# Substitutions in a minibinder against the THUMP domain of methyltransferase K/L

The target was the THUMP domain of ribosomal RNA large subunit methyltransferase K/L from Xylella fastidiosa.

Target sequence: DAQRLVLWSRLASRVLWPLAAFACADEDALYAGVAALPWVEHVLPGQTLAVDAHVSGEAITHARYAAQRVKDAVVDTLRDAGVVRPSVDVEHPDVRLNLSLRKGRATLSVDL

Starting binder: GGPKVKDIKQDRDGEILFLLYDELPSTSAAEKIVKKYPKVKSVYIILEDENGDERDVELKRSELSEYEIYLNENNELKKRPV

Folding the sequences together gives this model.
């Protein structure tokens, strides 16, 4: 019944493609870990961005603020590359990122 | 009166303020805090329960005097015009 499992997976309507996982003990580590990725390769000029964050356990920050730090790191990396005017659209983003913070670990994925 | 803010954070440019509460505040109470931050253009009011579950709502600076916040039947934090 592989076809039934595939159909059920599509009805769940969420596919996360992993980009990075890193040790993340504080907000600076979150920023640095995200900024280490080559965002010019993941965000095309003019694309809009949104971040969903999920924080559990004894997290170092709150989910909404963690999402903002990720956006800051992506935008800063793109600005440092000198080629992109970044913008953010929380309702209909071209690129949607998912951050999971659990017990000192961060996992960052693209939501397809 | 009213609940006290538990934590205040800002984005990198100081244009977004993040206000953490453990009890639902009024927008007028939030506005008094935002007035101390002249560059802030919008605010997230974040409500955290005893289990650590969060809900939030974004208000533009101008909306703090024109909207109220409330919890709907699904325990989601929402805004509506006053």
């Amino acid at each position: 019944d592989a076809q039934r499992l595939v159909l059920w997976s599509r009805l769940a309507s969420r596919v996360l493609w992993p980009l990075a996982a890193f040790a993340c003990a504080d907000e600076d580590a979150l920023y640095a870990g995200v900024a280490a990725l080559p965002w010019v390769e993941h965000v095309l000029p003019g694309q809009t961005l949104a971040v969903d964050a999920h924080v559990s356990g004894e997290a170092i920050t709150h989910a909404r603020y963690a999402a903002q730090r990720v956006k800051d790191a992506v935008v800063d990396t793109l600005r440092d590359a000198g080629v992109v005017r970044p913008s953010v659209d929380v309702e209909h983003p071209d690129v949607r990122l998912n951050l999971s913070l659990r017990k000192g670990r961060a996992t960052l994925s693209v939501d397809l | 009166g009213g609940p006290k803010v538990k934590d205040i954070k800002q984005d990198r440019d100081g244009e977004i303020l993040f206000l953490l509460y453990d009890e639902l505040p009024s927008t007028s109470a939030a506005e008094k805090i935002v007035k101390k931050y002249p560059k802030v253009k919008s605010v997230y009011i974040i409500l955290e329960d005893e289990n650590g579950d969060e809900r939030d709502v974004e208000l533009k600076r101008s909306e703090l005097s024109e909207y109220e916040i409330y919890l709907n039947e699904n325990n989601e934090l929402k805004k509506r015009p006053v």

All structures and binding changes came from a model's predictions, not from measurements.

## Round 1: p.Asp56Glu

Binder Asp56, on strand 4, lay against target Arg64 in a salt bridge. Relative to the starting design, the first reference, predicted binding deteriorated sharply with p.Asp56Glu, which was dropped. The variant could not be placed reliably. Since the charge was conserved, glutamate's extra length probably fitted these surroundings poorly.

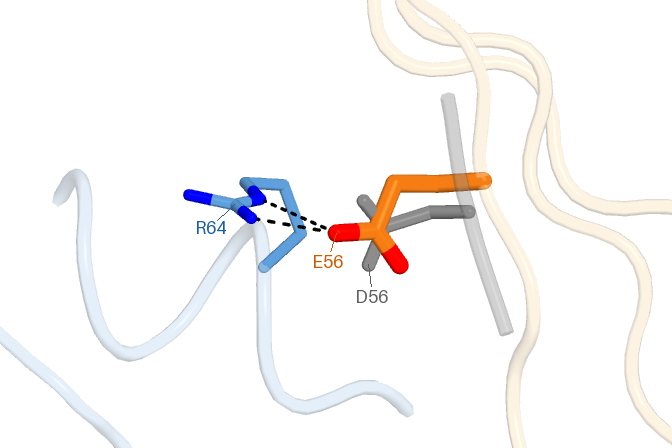
Binder p.Asp56Glu beside target Arg64, with the old side chain gray, the new one orange and target residues blue. Dashes in these pictures mark polar contacts in a single prediction; the discussion ignores those that don't recur across predictions.

## Round 2: p.Arg12Thr/p.Ile46Arg/p.Asp56Leu

Binder loop residue Arg12 contacted target Asp72 and Asp76, while binder Ile46 (strand 3) and Asp56 met target Arg64. With the reference as the baseline, these substitutions greatly lowered predicted affinity and were discarded. No dependable complex emerged. Adding a positive charge and removing a negative one beside target Arg64 may have caused repulsion, though neither change was isolated.

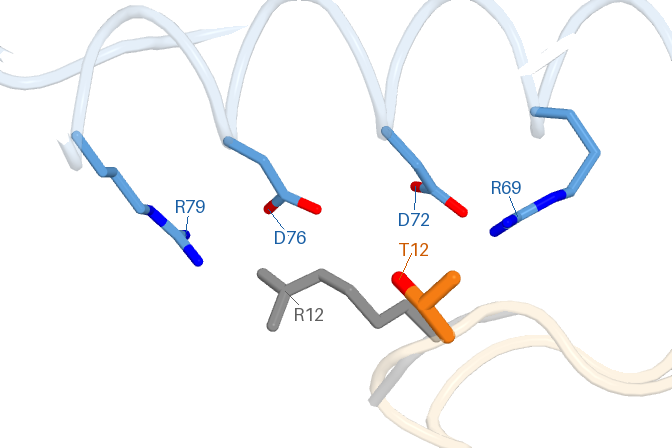
Binder p.Arg12Thr, overlaid on the earlier pose, with target Arg69, Asp72, Asp76 and Arg79.

## Round 3: p.Tyr44Ile

Binder Tyr44, on strand 3, rested against target Arg64. Isoleucine here strongly disfavored modelled binding and was not kept. The binder's placement became uncertain. A flat aromatic ring may support arginine in a way that a shorter, branched side chain cannot.

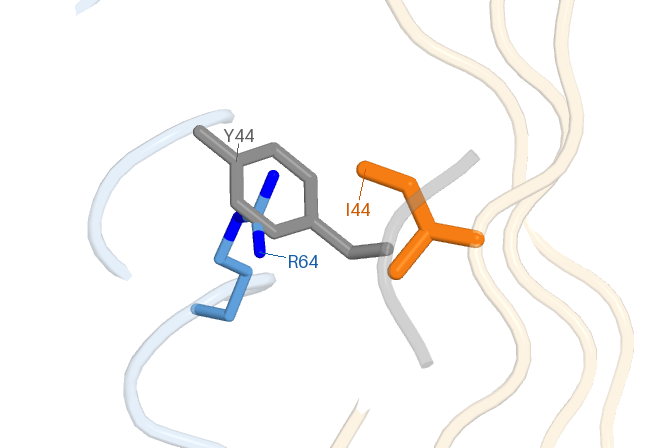
Binder p.Tyr44Ile beside target Arg64.

## Round 4: p.Pro3Ala/p.Arg12Asn

Binder Pro3, in a loop, had no steady target contact. Binder Arg12 made a backbone hydrogen bond to target Asp72 and a salt bridge to target Asp76, but sat near the target's positive Arg79. Predicted engagement of the target intensified, and this variant became the reference.

Binder Asn12 retained the contacts with target Asp72 and hydrogen-bonded to target Arg69 and Asp76, while binder Asp13 gained a salt bridge to target Arg79. A neutral amide plausibly relieved repulsion while preserving polar bonds. Binder Ala3 made no steady contact, but its contribution was not tested separately.

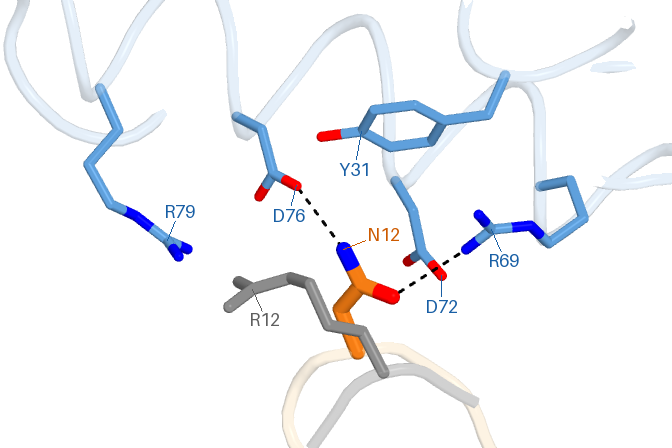
Binder p.Arg12Asn among target Tyr31, Arg69, Asp72, Asp76 and Arg79.

## Round 5: p.Ile16Val/p.Asp56Glu/p.Glu58Gln

In the binder, Ile16 (strand 2) grazed target Gln68, Asp56 paired with target Arg64, and Glu58 (strand 4) had no stable partner. The effect on computed binding was severely detrimental, and the reference stood.

Binder Val16 lost its contact, Glu56 kept the salt bridge, and Gln58 brushed target Asp89. Binder Asp7 replaced Gln10 in hydrogen-bonding to target Tyr65, and binder Glu15 paired with target Arg85. These shifts did not explain so large a loss.

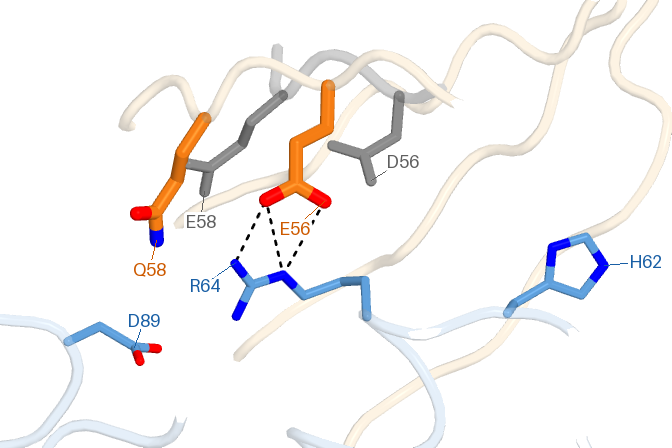
Binder p.Asp56Glu/p.Glu58Gln with target His62, Arg64 and Asp89.

## Round 6: p.Ile16Asn/p.Glu54Thr

Binder Ile16 lightly touched target Gln68, and binder Glu54, on strand 4, hydrogen-bonded to target His62 and the backbone of target Ala63. With both substitutions, the binder was predicted to bind more loosely, and neither was kept. Binder Asn16 retained the light contact, but Thr54 only skimmed target His62. Threonine was probably too short for glutamate's hydrogen bonds, although either substitution could have contributed.

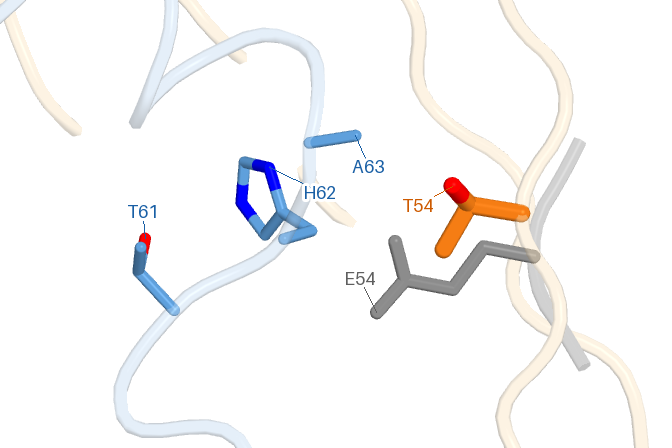
Binder p.Glu54Thr near target Thr61, His62 and Ala63.

## Round 7: p.Ile16Val

Binder Ile16, just within reach of target Gln68, was changed alone. Relative to the reference, predicted binding deteriorated, and the variant was set aside. Valine, one carbon smaller, made no steady contact, suggesting that even this marginal touch helped in this background.

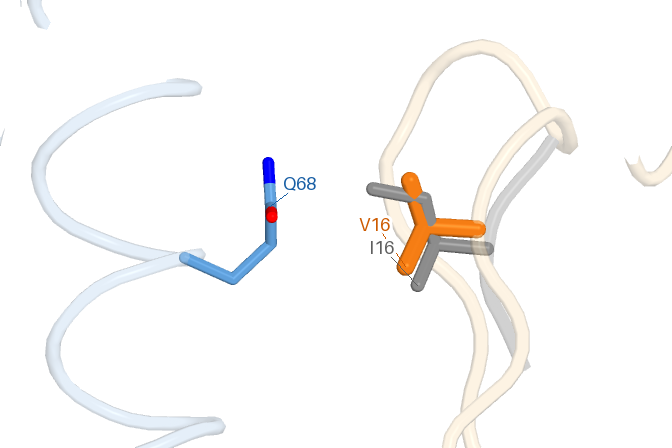
Binder p.Ile16Val beside target Gln68.

## Round 8: p.Asp56Glu

Binder Asp56, paired with target Arg64, was lengthened again, now in the round 4 design. Against that reference, p.Asp56Glu lowered expected affinity and was not adopted. Glutamate kept both the packing and the salt bridge, so the contacts left the decline unexplained.

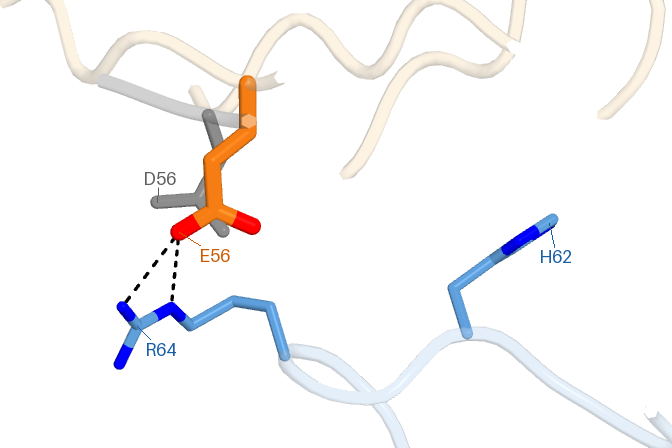
Binder p.Asp56Glu with target His62 and Arg64.

## Round 9: p.Asn12Asp/p.Tyr44Ile/p.Glu54Met

In the binder, Asn12 bonded to target Arg69, Asp72 and Asp76, Tyr44 supported target Arg64, and Glu54 bonded to target His62 and Ala63. Together, the substitutions heavily disfavored predicted binding and were rejected. No trustworthy arrangement was found. Possible causes included a new negative charge beside two target aspartates, the missing ring, and methionine's poor hydrogen bonding.

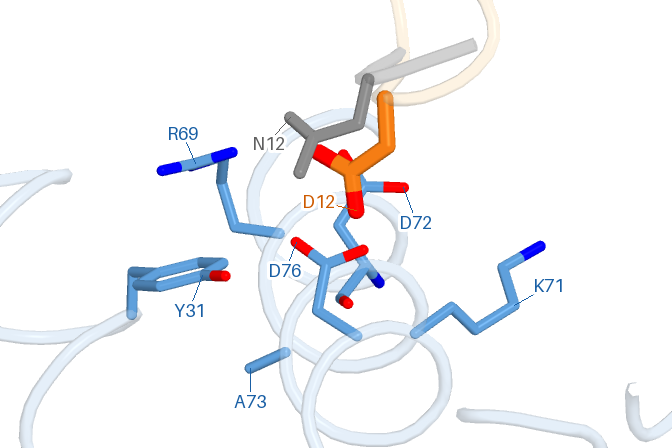
Binder p.Asn12Asp, overlaid on the earlier pose, with target residues including Arg69, Asp72 and Asp76.

## Round 10: p.Gln10Tyr

Binder Gln10, on strand 1, made a backbone hydrogen bond to target Tyr65. Modelled engagement waned with p.Gln10Tyr, leaving the reference in place. The new tyrosine merely grazed target Tyr65; its bulk may have shifted the backbone out of bonding position.

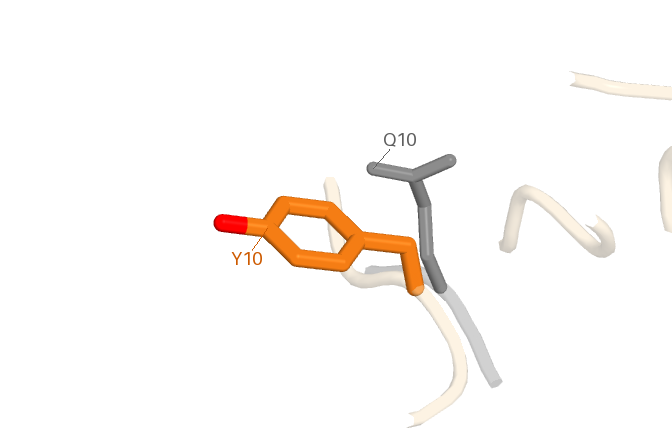
Binder p.Gln10Tyr, with no target residue near enough to be drawn.

## Round 11: p.Ile16Val/p.Phe18Ile/p.Lys32Glu

On binder strand 2, Ile16 brushed target Gln68 and Phe18 lay across target Arg64, Tyr65 and Gln68. Binder Lys32, on helix 1, had no lasting contact. The effect on predicted binding was favorable, and all three substitutions entered the reference.

Binder Ile18 kept phenylalanine's partners, while binder Val16 settled against target Gln68 and binder Ile46 against target Tyr65. New hydrogen bonds joined binder Asp7 to target Tyr65 and binder Tyr44 to target Arg64. Those from binder Gln10 to target Tyr65 and binder Glu54 to target His62 disappeared, as did binder Asp56's packing against target Arg64. A smaller residue at position 18 may have let the sheet reseat on the target helix. Its role was not isolated, but p.Ile16Val alone had been unfavorable.

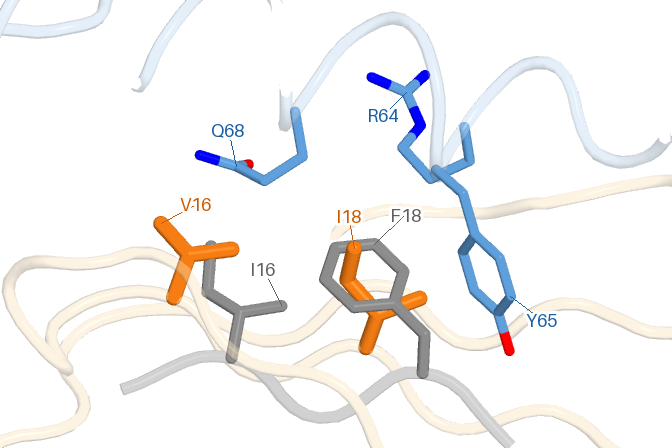
Binder p.Ile16Val/p.Phe18Ile with target Arg64, Tyr65 and Gln68.

## Round 12: p.Asp7Val/p.Glu15Gln

Binder Asp7, on strand 1, hydrogen-bonded to target Tyr65, and binder loop residue Glu15 formed a salt bridge with target Arg85. Once both were replaced, the binder was expected to bind far more loosely, and the reference was retained. The docking was unresolved. Valine's side chain cannot hydrogen-bond and glutamine lacks charge, so either loss may have mattered.

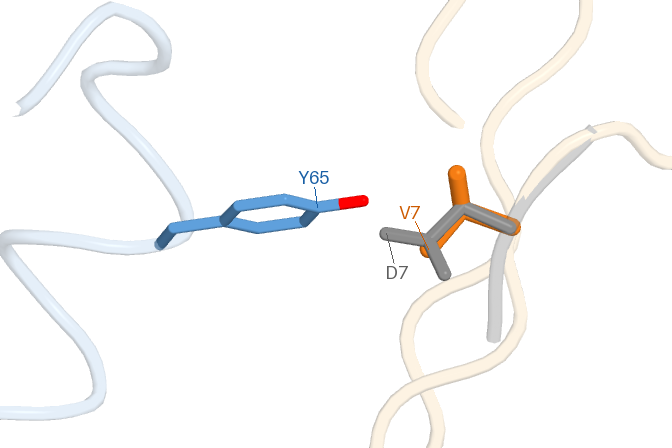
Binder p.Asp7Val, overlaid on the earlier pose, beside target Tyr65.

## Round 13: p.Asp56Glu

Binder Asp56 still formed a salt bridge with target Arg64 but no longer nestled against it. Relative to the reference, predicted binding improved with p.Asp56Glu, which was carried forward.

The salt bridge persisted. Binder Glu54 regained its hydrogen bond to target His62 but lost the one to target Ala63. Binder Glu48 lost a hydrogen bond to target His62, and binder Val16 its packing against target Gln68. The same substitution had hurt in rounds 1 and 8, so the round 11 changes presumably created a geometry suited to the longer acid.

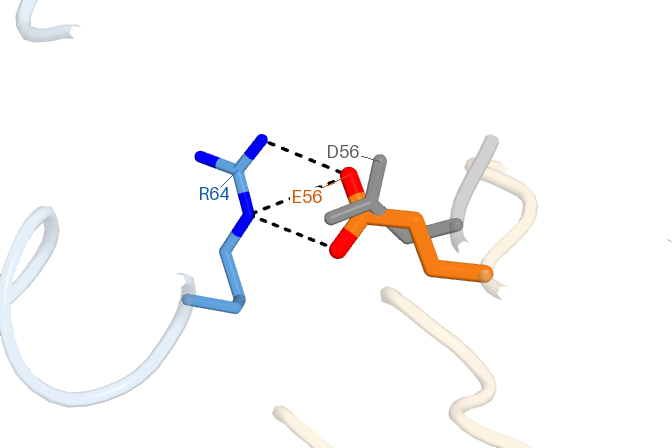
Binder p.Asp56Glu beside target Arg64.

## Round 14: p.Ile18Asn

Binder Ile18 sat against target Arg64, Tyr65 and Gln68. With the reference as the baseline, p.Ile18Asn steeply lowered computed affinity and was discarded. No reliable binding mode remained. Asparagine is roughly isoleucine's size but polar, suggesting that this patch needed nonpolar packing.

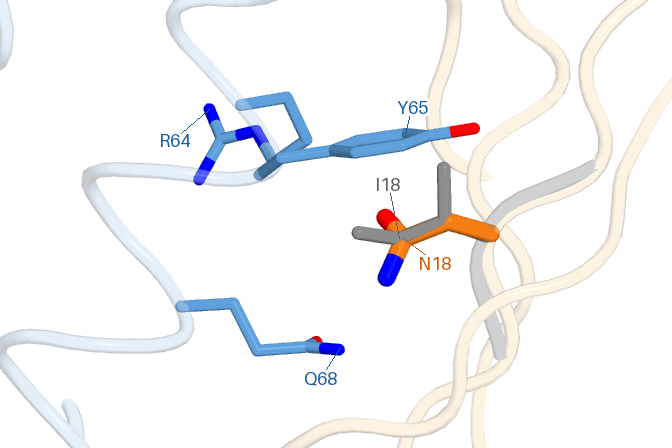
Binder p.Ile18Asn, overlaid on the earlier pose, with target Arg64, Tyr65 and Gln68.

## Round 15: p.Lys9Phe/p.Gln10Lys/p.Leu20Tyr

On binder strand 1, Lys9 leaned on target Tyr65 and Gln10 skimmed target Gln68; binder Leu20, on strand 2, met target His62. These substitutions strongly disfavored predicted binding and were dropped. The complex was too uncertain to yield contacts. The new rings may have crowded the interface, but no single cause could be assigned.

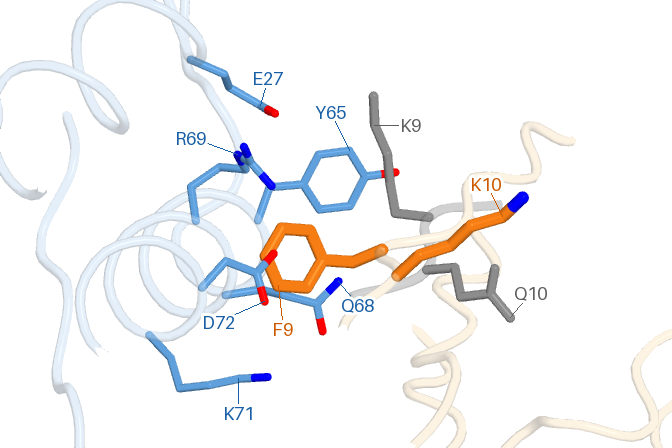
Binder p.Lys9Phe/p.Gln10Lys, overlaid on the earlier pose, with target residues including Glu27, Tyr65 and Gln68.

## Round 16: p.Asp13Trp/p.Ile18Phe

Binder loop residue Asp13 bridged target Arg79 and Arg85, despite lying near target Asp76. Binder Ile18 covered target Arg64, Tyr65 and Gln68. Predicted engagement waned drastically, and the reference stood. The variant had no credible placement. Tryptophan could not supply the salt bridges, and the restored phenylalanine may no longer have fitted.

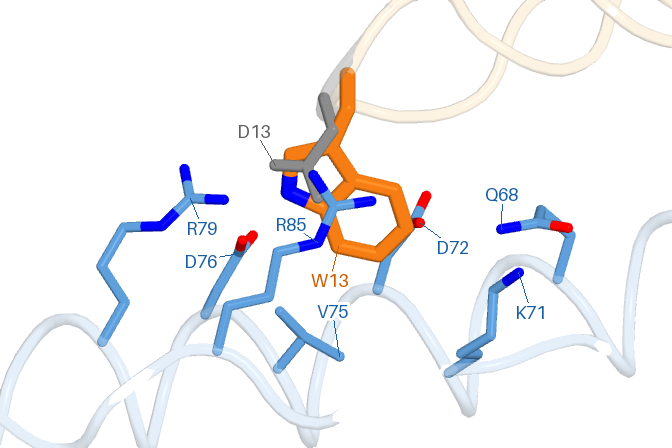
Binder p.Asp13Trp among target residues including Asp76, Arg79 and Arg85.

## Round 17: p.Asn12Gln/p.Leu20Glu

Binder Asn12 bonded to target Arg69, Asp72 and Asp76, and binder Leu20 rested on target His62. The effect on modelled binding was highly detrimental, and neither substitution was kept. The interface could not be defined. A longer amide might have misaligned the hydrogen bonds, or a charge might have spoiled leucine's nonpolar contact.

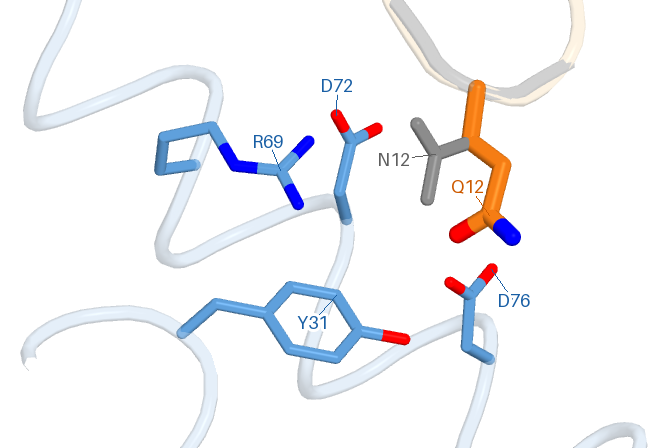
Binder p.Asn12Gln, overlaid on the earlier pose, with target Tyr31, Arg69, Asp72 and Asp76.

## Round 18: p.Gln10Glu/p.Glu54Asn

Binder Gln10 lightly touched target Gln68, while binder Glu54 lay against target His62 and hydrogen-bonded to it. With both replaced, the binder was predicted to bind much more loosely, so the reference stayed. Its position on the target was doubtful. As in round 6, a shorter residue at position 54 may have lacked reach, although the added charge at position 10 could also have mattered.

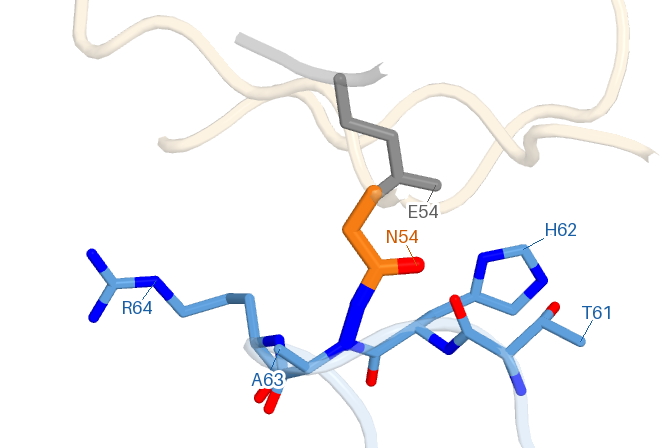
Binder p.Glu54Asn near target Thr61, His62, Ala63 and Arg64.

## Round 19: p.Gln10Met/p.Glu56Gln

Binder Gln10 grazed target Gln68, and binder Glu56 paired with target Arg64. Relative to the reference, predicted binding deteriorated greatly, and the variant was rejected. No convincing complex was obtained. Neutralizing the arginine's partner was a plausible cause, though inseparable from the methionine's effect.

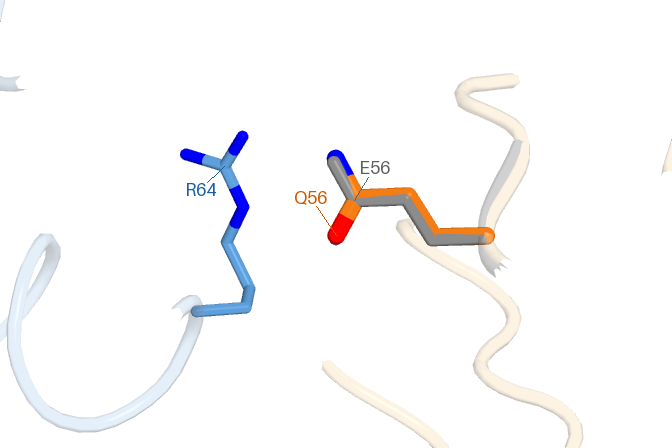
Binder p.Glu56Gln, overlaid on the earlier pose, beside target Arg64.

## The final design and the target's preferences

The best design came from round 13 and carried p.Pro3Ala/p.Arg12Asn/p.Ile16Val/p.Phe18Ile/p.Lys32Glu/p.Asp56Glu. Its interface was modelled with confidence, and its predicted binding far exceeded that of the start.

Final binder: GGAKVKDIKQDNDGEVLILLYDELPSTSAAEEIVKKYPKVKSVYIILEDENGDEREVELKRSELSEYEIYLNENNELKKRPV

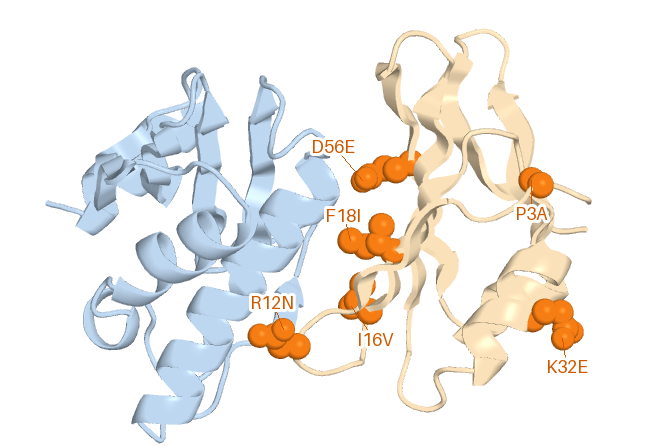
The whole final complex, with the target pale blue, the binder pale orange and side chains that differ from the start as orange spheres.

The predictions favored a nonpolar patch on the binder's sheet against target His62, Arg64, Tyr65 and Gln68, with aliphatic Ile18, Leu20 and Ile46 beside aromatic Tyr44. Around it they favored binder acids: Asp7 for target Tyr65, Asp13 and Glu15 for the target's Arg79 and Arg85 region, the long Glu54 for target His62, and Glu56 for target Arg64. At binder position 12, a small neutral amide suited the mixed charges of target Arg69, Asp72, Asp76 and Arg79.

The predictions disfavored polar asparagine at binder position 18, loss of the ring at 44 and tyrosine at 10. Variants that removed interface acids also fared poorly, though always alongside other substitutions. The preferred acid length at position 56 depended on the rest of the binder, so a substitution rejected in one background was worth testing in another.